Designing a minibinder for an actinomycete polyketide cyclase family protein

The target is a protein from Actinomycetes, annotated as belonging to the polyketide cyclase / dehydrase and lipid transport family. The sequence used here may be one domain of it.

Target sequence: MTTTFENTVEIGRSRGEVFSYLAELGNLPAWNYAIKRTVRHSPGPVGVGTLYIQERSLPRPMTEELTVTAFEPDSLLRVSGGFGPYTGSSTYELTSAGDGGTLLRNTIELEPQGILSALAAIATRKVKSAVAENLLVLKKILES

The starting design is a minibinder of 66 residues: SKEEDDEDIATIKKYQIGTIDLIIILIFNPPGSLTEEERIEKIKESFFNLILLKDLLTVVIYLKNR

Structure prediction before any mutation:
Amino acid sequence: MTTTFENTVEIGRSRGEVFSYLAELGNLPAWNYAIKRTVRHSPGPVGVGTLYIQERSLPRPMTEELTVTAFEPDSLLRVSGGFGPYTGSSTYELTSAGDGGTLLRNTIELEPQGILSALAAIATRKVKSAVAENLLVLKKILES
Amino acid sequence: SKEEDDEDIATIKKYQIGTIDLIIILIFNPPGSLTEEERIEKIKESFFNLILLKDLLTVVIYLKNR
Repeated sequence: MTTTFENTVEIGRSRGEVFSYLAELGNLPAWNYAIKRTVRHSPGPVGVGTLYIQERSLPRPMTEELTVTAFEPDSLLRVSGGFGPYTGSSTYELTSAGDGGTLLRNTIELEPQGILSALAAIATRKVKSAVAENLLVLKKILES
Repeated sequence: SKEEDDEDIATIKKYQIGTIDLIIILIFNPPGSLTEEERIEKIKESFFNLILLKDLLTVVIYLKNR
């Protein structure tokens, strides 16, 4: 059973500025409270197939792999792999907003494991809320 | 809301208790229809579920207290 949800945020910076910061996944600890470190483990410029090893602190210490599965500069980034006790993907779509800003749409698709399927409503609600808070921190960083 | 978070916490704890009760049954009074292999696999699954419930509880408590 796949769970899908989306959050949006408007950031008062250009798509190039937003995409450049967002696509550098090493920045994740600065704006995602659950992430301790994300390190690239494949050579060459970032693009489809780029591999990262990620260490998270919440819900507990764990290591996961992420792969870039879609990459269109200034427009689209999808990262797929581990998501704590889930697997899934996070897709970021950037479009221009008024006054040179960016509308960021983040769509997350998750596959729950074990008993999390029975508690899907709680888990989805909490994960969506946590992601929305992270996007507000991202906005604050970019607009600072 | 705080009320919704408190209800979510109570629900998660209820599942934790039920999972612990199942483990106790599987160890001390397993259904006669289970093979030893099936019993061991159900015990492993139940411990995995406890890890997942603790993970969810940790996130709910963290978000409640922010």

The site centers on a helical stretch of the target, where hydrophobic I115, L116, A118, L119, I122 and A123 give way to charged R125, K126 and E133. Nearby loops contribute Y33, L58, P59, R60, P85, Q113 and G114. The binder meets this surface with two helices. Every structure and binding outcome here is computed from modelled interfaces, and none is measured. Each round mutates the best design so far, called the parent, and is compared with it.

Round 1. Binder L56, in the second helix, nestles among target L116, L119, I122 and A123. Suppose someone swaps in L56→R. Would that be an upgrade for binding?

Prediction: No, a large downgrade. The model cannot place the variant reliably on the target. Arginine probably fails because it brings a long, charged side chain into a hydrophobic patch that offers nothing to make up for the water it loses.

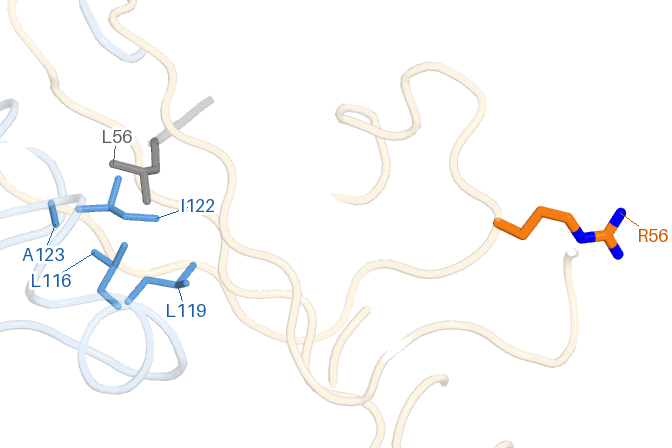
L56→R laid onto the parent's pose near target L116, L119, I122 and A123, with the old side chain gray, the new one orange and target residues blue. Here and below, any dashes link polar atoms that lie close in one sampled model; the text counts only contacts that most of the models share.

Round 2. Binder D55, also in the second helix, lies against the target loop at P59 and R60 and forms a salt bridge with R60. Is the D55→L variant a poorer binder than the parent?

Prediction: Yes, a much poorer binder, with no dependable bound arrangement. Leucine is close to aspartate in size but has no charge, so losing the pairing with R60 is the likely cause.

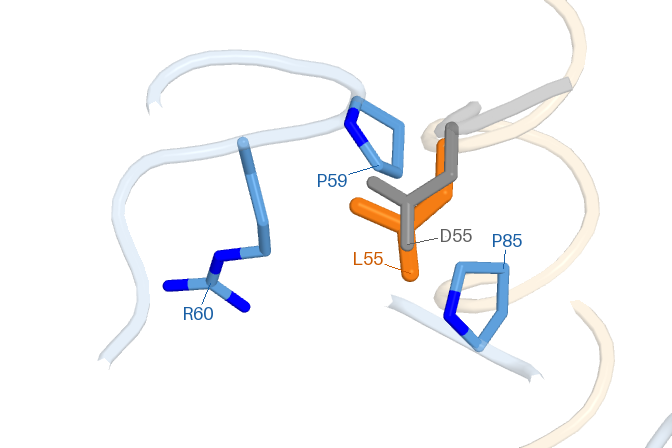
D55→L beside target P59, R60 and P85.

Round 3. Binder D5, near the start of the first helix, makes a salt bridge with target K126. How would you rate D5→Y: helps, hurts or neutral?

Prediction: It hurts badly, and the position of the binder becomes uncertain. Tyrosine can form hydrogen bonds, but it is bulky and neutral, and presumably cannot replace a carboxylate next to the lysine.

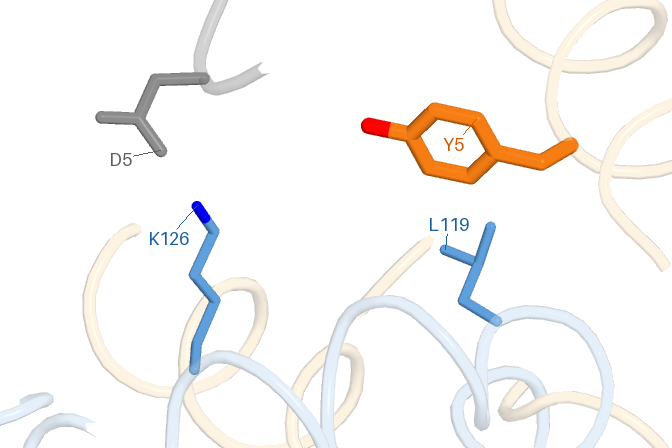
D5→Y overlaid on the parent's pose, with target L119 and K126.

Round 4. The parent still has D55 paired with target R60 and touching P59. Which label fits D55→S: beneficial, detrimental or neutral?

Prediction: Strongly detrimental. No convincing complex emerges. Serine is small and polar, so the greasiness of leucine is unlikely to be the whole explanation for round 2. Both replacements remove the negative charge.

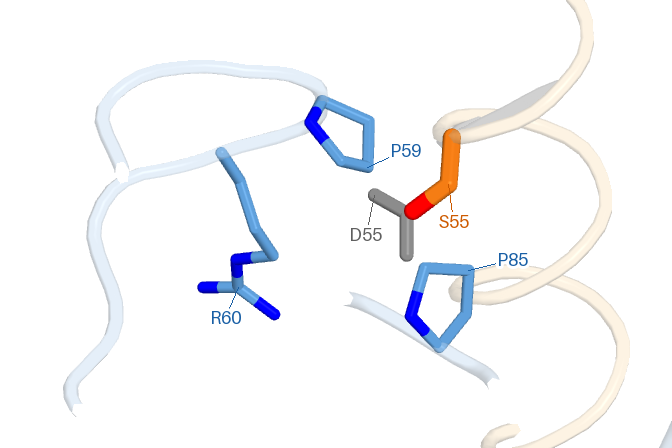
D55→S with target P59, R60 and P85.

Round 5. Binder T11, in the first helix, touches target I122. In the second helix, L56 fills the hydrophobic patch and Y62 rests against target Y33 and L58. True or false: compared with the parent, T11→F/L56→H/Y62→T changes binding very little?

Prediction: False; binding deteriorates sharply, and the model finds no trustworthy placement. A polar histidine at 56 is a plausible culprit given round 1. However, phenylalanine could crowd I122 and threonine gives up an aromatic contact, so the blame cannot be assigned to one mutation.

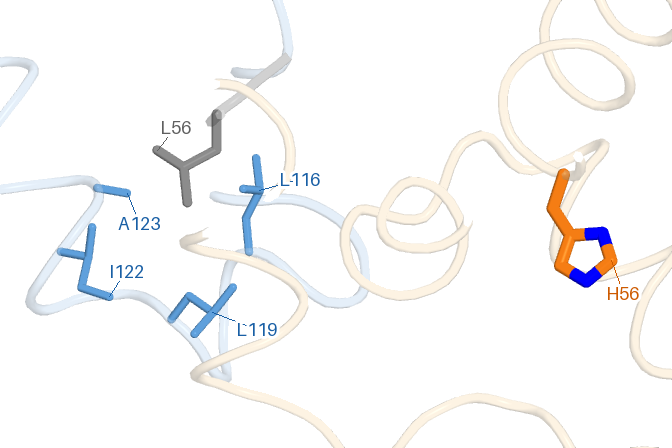
L56→H, set onto the parent's pose, among target L116, L119, I122 and A123.

Round 6. Asparagine has nearly the shape of the aspartate at binder position 55, which contacts target P59 and R60. Where does the D55→N variant land relative to the parent?

Prediction: Far below it, again without a reliable docking geometry. Asparagine keeps the size and hydrogen bonding ability while dropping the charge. Taken with leucine and serine, it strongly suggests that the salt bridge to R60 is what this position supplies.

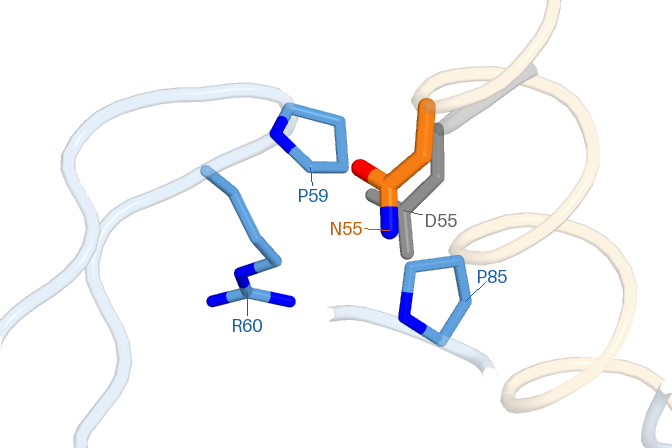
D55→N next to target P59, R60 and P85.

Round 7. Binder L53, in the second helix, leans on target I115. Would swapping in L53→V be an upgrade for binding?

Prediction: No, more of a wash, and the parent stays. The shorter valine only grazes I115 and L119. A snug fit here seems dispensable, perhaps because binder Y15 and N49 also contact I115.

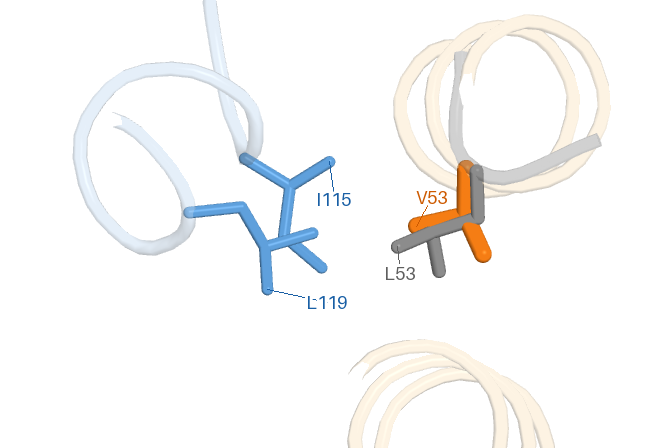
L53→V near target I115 and L119.

Round 8. Binder N49, in the second helix, touches target I115 and makes a hydrogen bond to its backbone. Does N49→H make a poorer binder than the parent?

Prediction: Yes, a poorer binder. Histidine sits against G114 and I115, and binder L52 picks up a contact with I115, but the hydrogen bond is gone. The added contacts apparently do not repay the loss of a well-placed amide at the exposed backbone where the target helix begins.

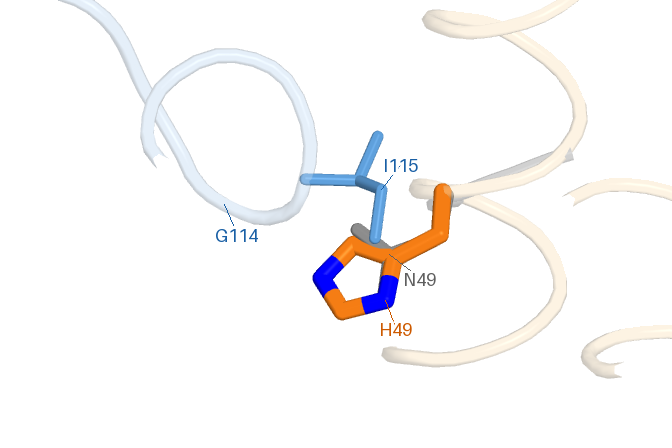
N49→H beside target G114 and I115.

Round 9. Binder D5 remains in its salt bridge with target K126. Does D5→F help, hurt or make no difference?

Prediction: It hurts greatly, leaving the bound arrangement unresolved. The match with tyrosine points to a need for an acid facing K126. Since both replacements are aromatic, though, added bulk cannot be separated from lost charge.

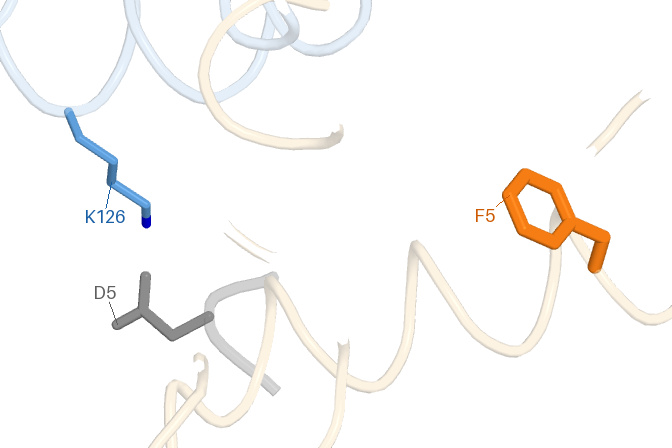
D5→F superimposed on the parent's pose, with target K126.

Round 10. Binder L63, near the end of the second helix, lies against target K126 and A130. Would you label L63→K beneficial, detrimental or neutral?

Prediction: Neutral, so it is not adopted. Lysine touches and hydrogen bonds to S129 and forms a salt bridge with E133. These new interactions may simply offset the leucine contacts that are lost. An extra salt bridge does not guarantee a gain.

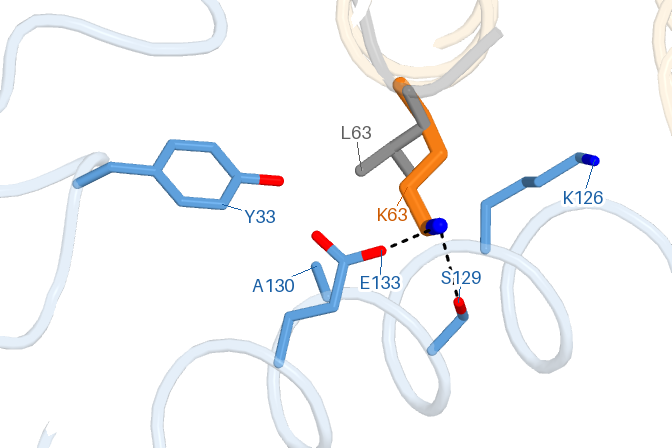
L63→K among target Y33, K126, S129, A130 and E133.

Round 11. Binder F48, in the second helix, rests on Q113 in a target loop. True or false: F48→N changes binding very little compared with the parent?

Prediction: False; binding improves, and this variant becomes the parent. Asparagine merely brushes Q113, so new contacts do not explain the gain. One possibility is that a small polar residue suits this edge of the interface better than a large hydrophobic ring.

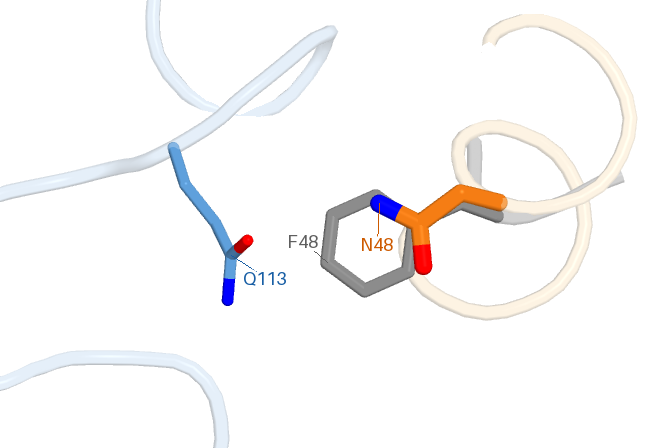
F48→N near target Q113.

Round 12. In the new parent, binder L52 of the second helix contacts target Q113 and L116. Where does L52→N land relative to that parent?

Prediction: Far below it, with no credible placement on the target. Position 52 is just one helical turn from 48, but it reaches hydrophobic L116. An amide there likely gives up nonpolar contact that the interface depends on.

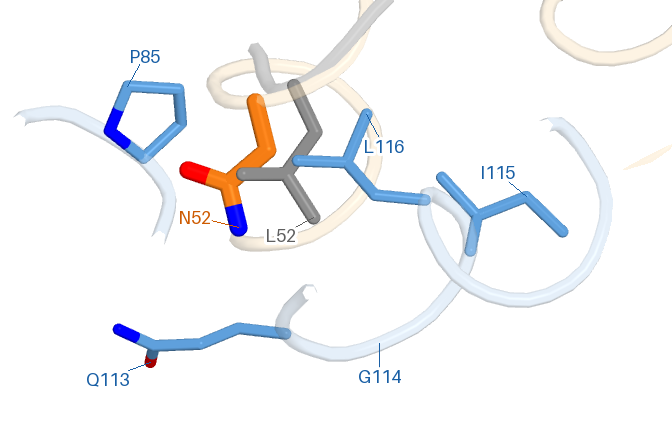
L52→N with target P85, Q113, G114, I115 and L116.

Round 13. Binder K54 sits in the second helix and makes no consistent contact with the target. Suppose it is swapped, K54→I. Is that an upgrade?

Prediction: No, binding is about the same, and the parent keeps its lysine. Isoleucine does not engage the target either, which probably explains why such a large change in chemistry matters so little.

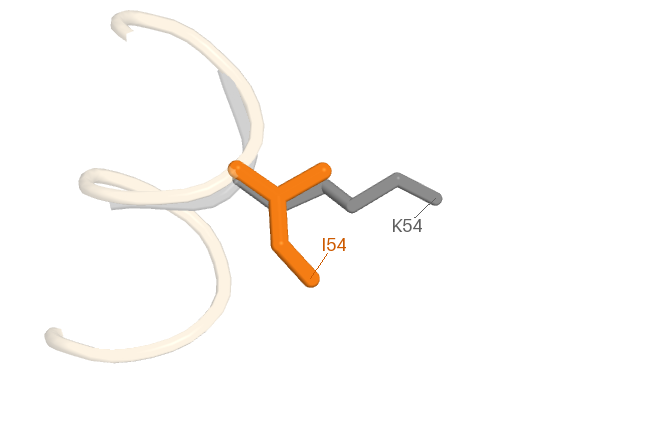
K54→I, with no target residue close enough to be drawn.

Round 14. Binder S33 is in a loop and has no steady contact with the target. In the second helix, V59 touches target P59, while L63 touches target K126 and A130. Is S33→G/V59→A/L63→Q a poorer binder than the parent?

Prediction: No, it is a better binder, and all three mutations are carried forward alongside N48. Glutamine stays against K126 and adds a hydrogen bond to its backbone. Alanine loses the P59 contact, and glycine makes no lasting contact. The hydrogen bond may contribute, but none of the three is tested alone, so the credit belongs to the set.

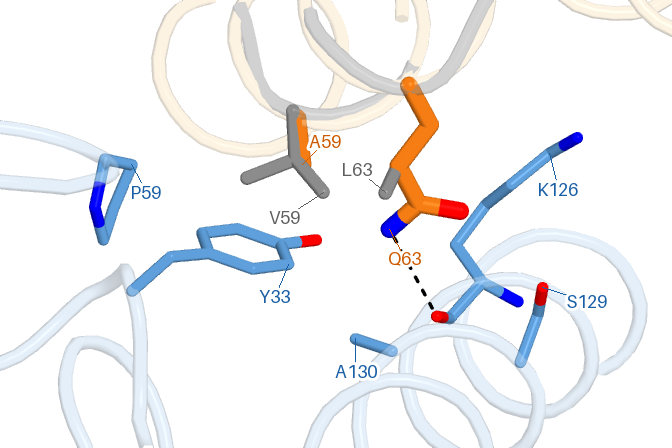
L63→Q and V59→A with target Y33, P59, K126, S129 and A130.

Round 15. Binder T19, in the first helix, has no regular target contact. L53 touches target I115, and D55 lies against target P59 and pairs with R60. How does T19→Y/L53→R/D55→V rate: helps, hurts or neutral?

Prediction: It hurts severely, and the model settles on no reliable complex. Losing D55 could be enough, as every single replacement tried there is similarly damaging. Arginine beside hydrophobic I115 may add to the harm, while the effect of the tyrosine is unknown.

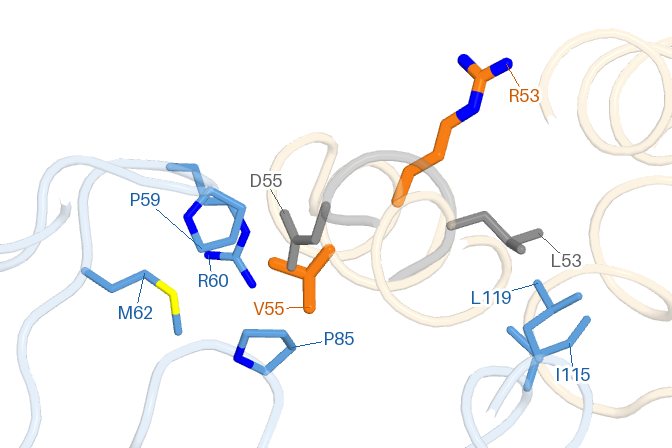
D55→V and L53→R laid onto the parent's pose, near target P59, R60, M62, P85, I115 and L119.

Round 16. Binder L22, in the first helix, makes no sustained contact with the target. Which label suits L22→K: beneficial, detrimental or neutral?

Prediction: Beneficial, and the variant becomes the parent. Lysine also stays clear of the target, so the contacts offer no explanation. It may favor the binder's own fold or give it a more suitable surface, but that is conjecture.

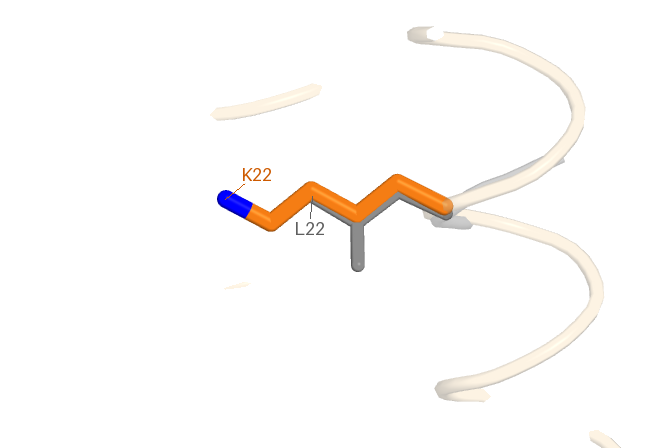
L22→K, with no target residue near enough to appear.

The best design overall carries L22→K/S33→G/F48→N/V59→A/L63→Q. It is predicted to bind far better than the starting design, and its interface is modelled with confidence.

Final sequence: SKEEDDEDIATIKKYQIGTIDKIIILIFNPPGGLTEEERIEKIKESFNNLILLKDLLTAVIYQKNR

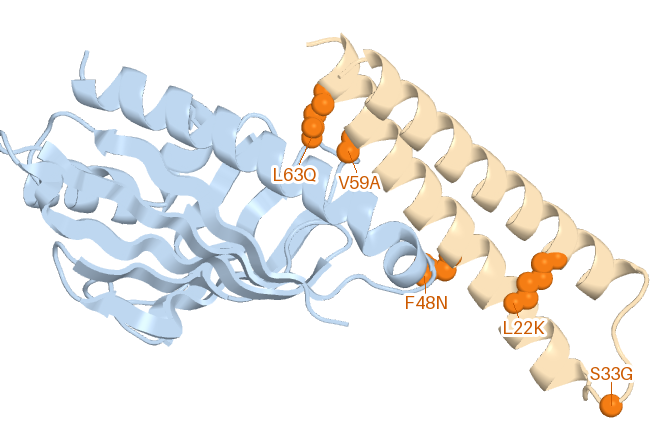
The whole final complex, with the target pale blue, the binder pale orange and side chains that differ from the start shown as orange spheres.

What does this target want from a binder? The predictions favor a hydrophobic center held between specific polar contacts. Leucines at binder positions 52 and 56 cover target L116 and the patch formed with L119, I122 and A123. Binder T11, I12 and Y15 add cover along the same target helix, though none is tested alone. Around this center, the predictions favor aspartate at 55 for target R60, aspartate at 5 for target K126 and asparagine at 49 for the backbone of target I115. The final model also pairs binder E4 and D8 with the basic R125/K126 patch and binder R66 with target E133, and sets binder Y62 against target Y33 and L58.

The edges allow more freedom. Asparagine is preferred to phenylalanine at binder position 48, position 53 tolerates valine, and position 63 accepts lysine or, as part of a favorable set, glutamine. Away from the interface, lysine is preferred to leucine at 22. The changes to avoid, by these predictions, are putting polar or charged side chains at 52 or 56, removing the charge at 55, replacing the acid at 5 with an aromatic ring, and trading the hydrogen bond at 49 for bulk.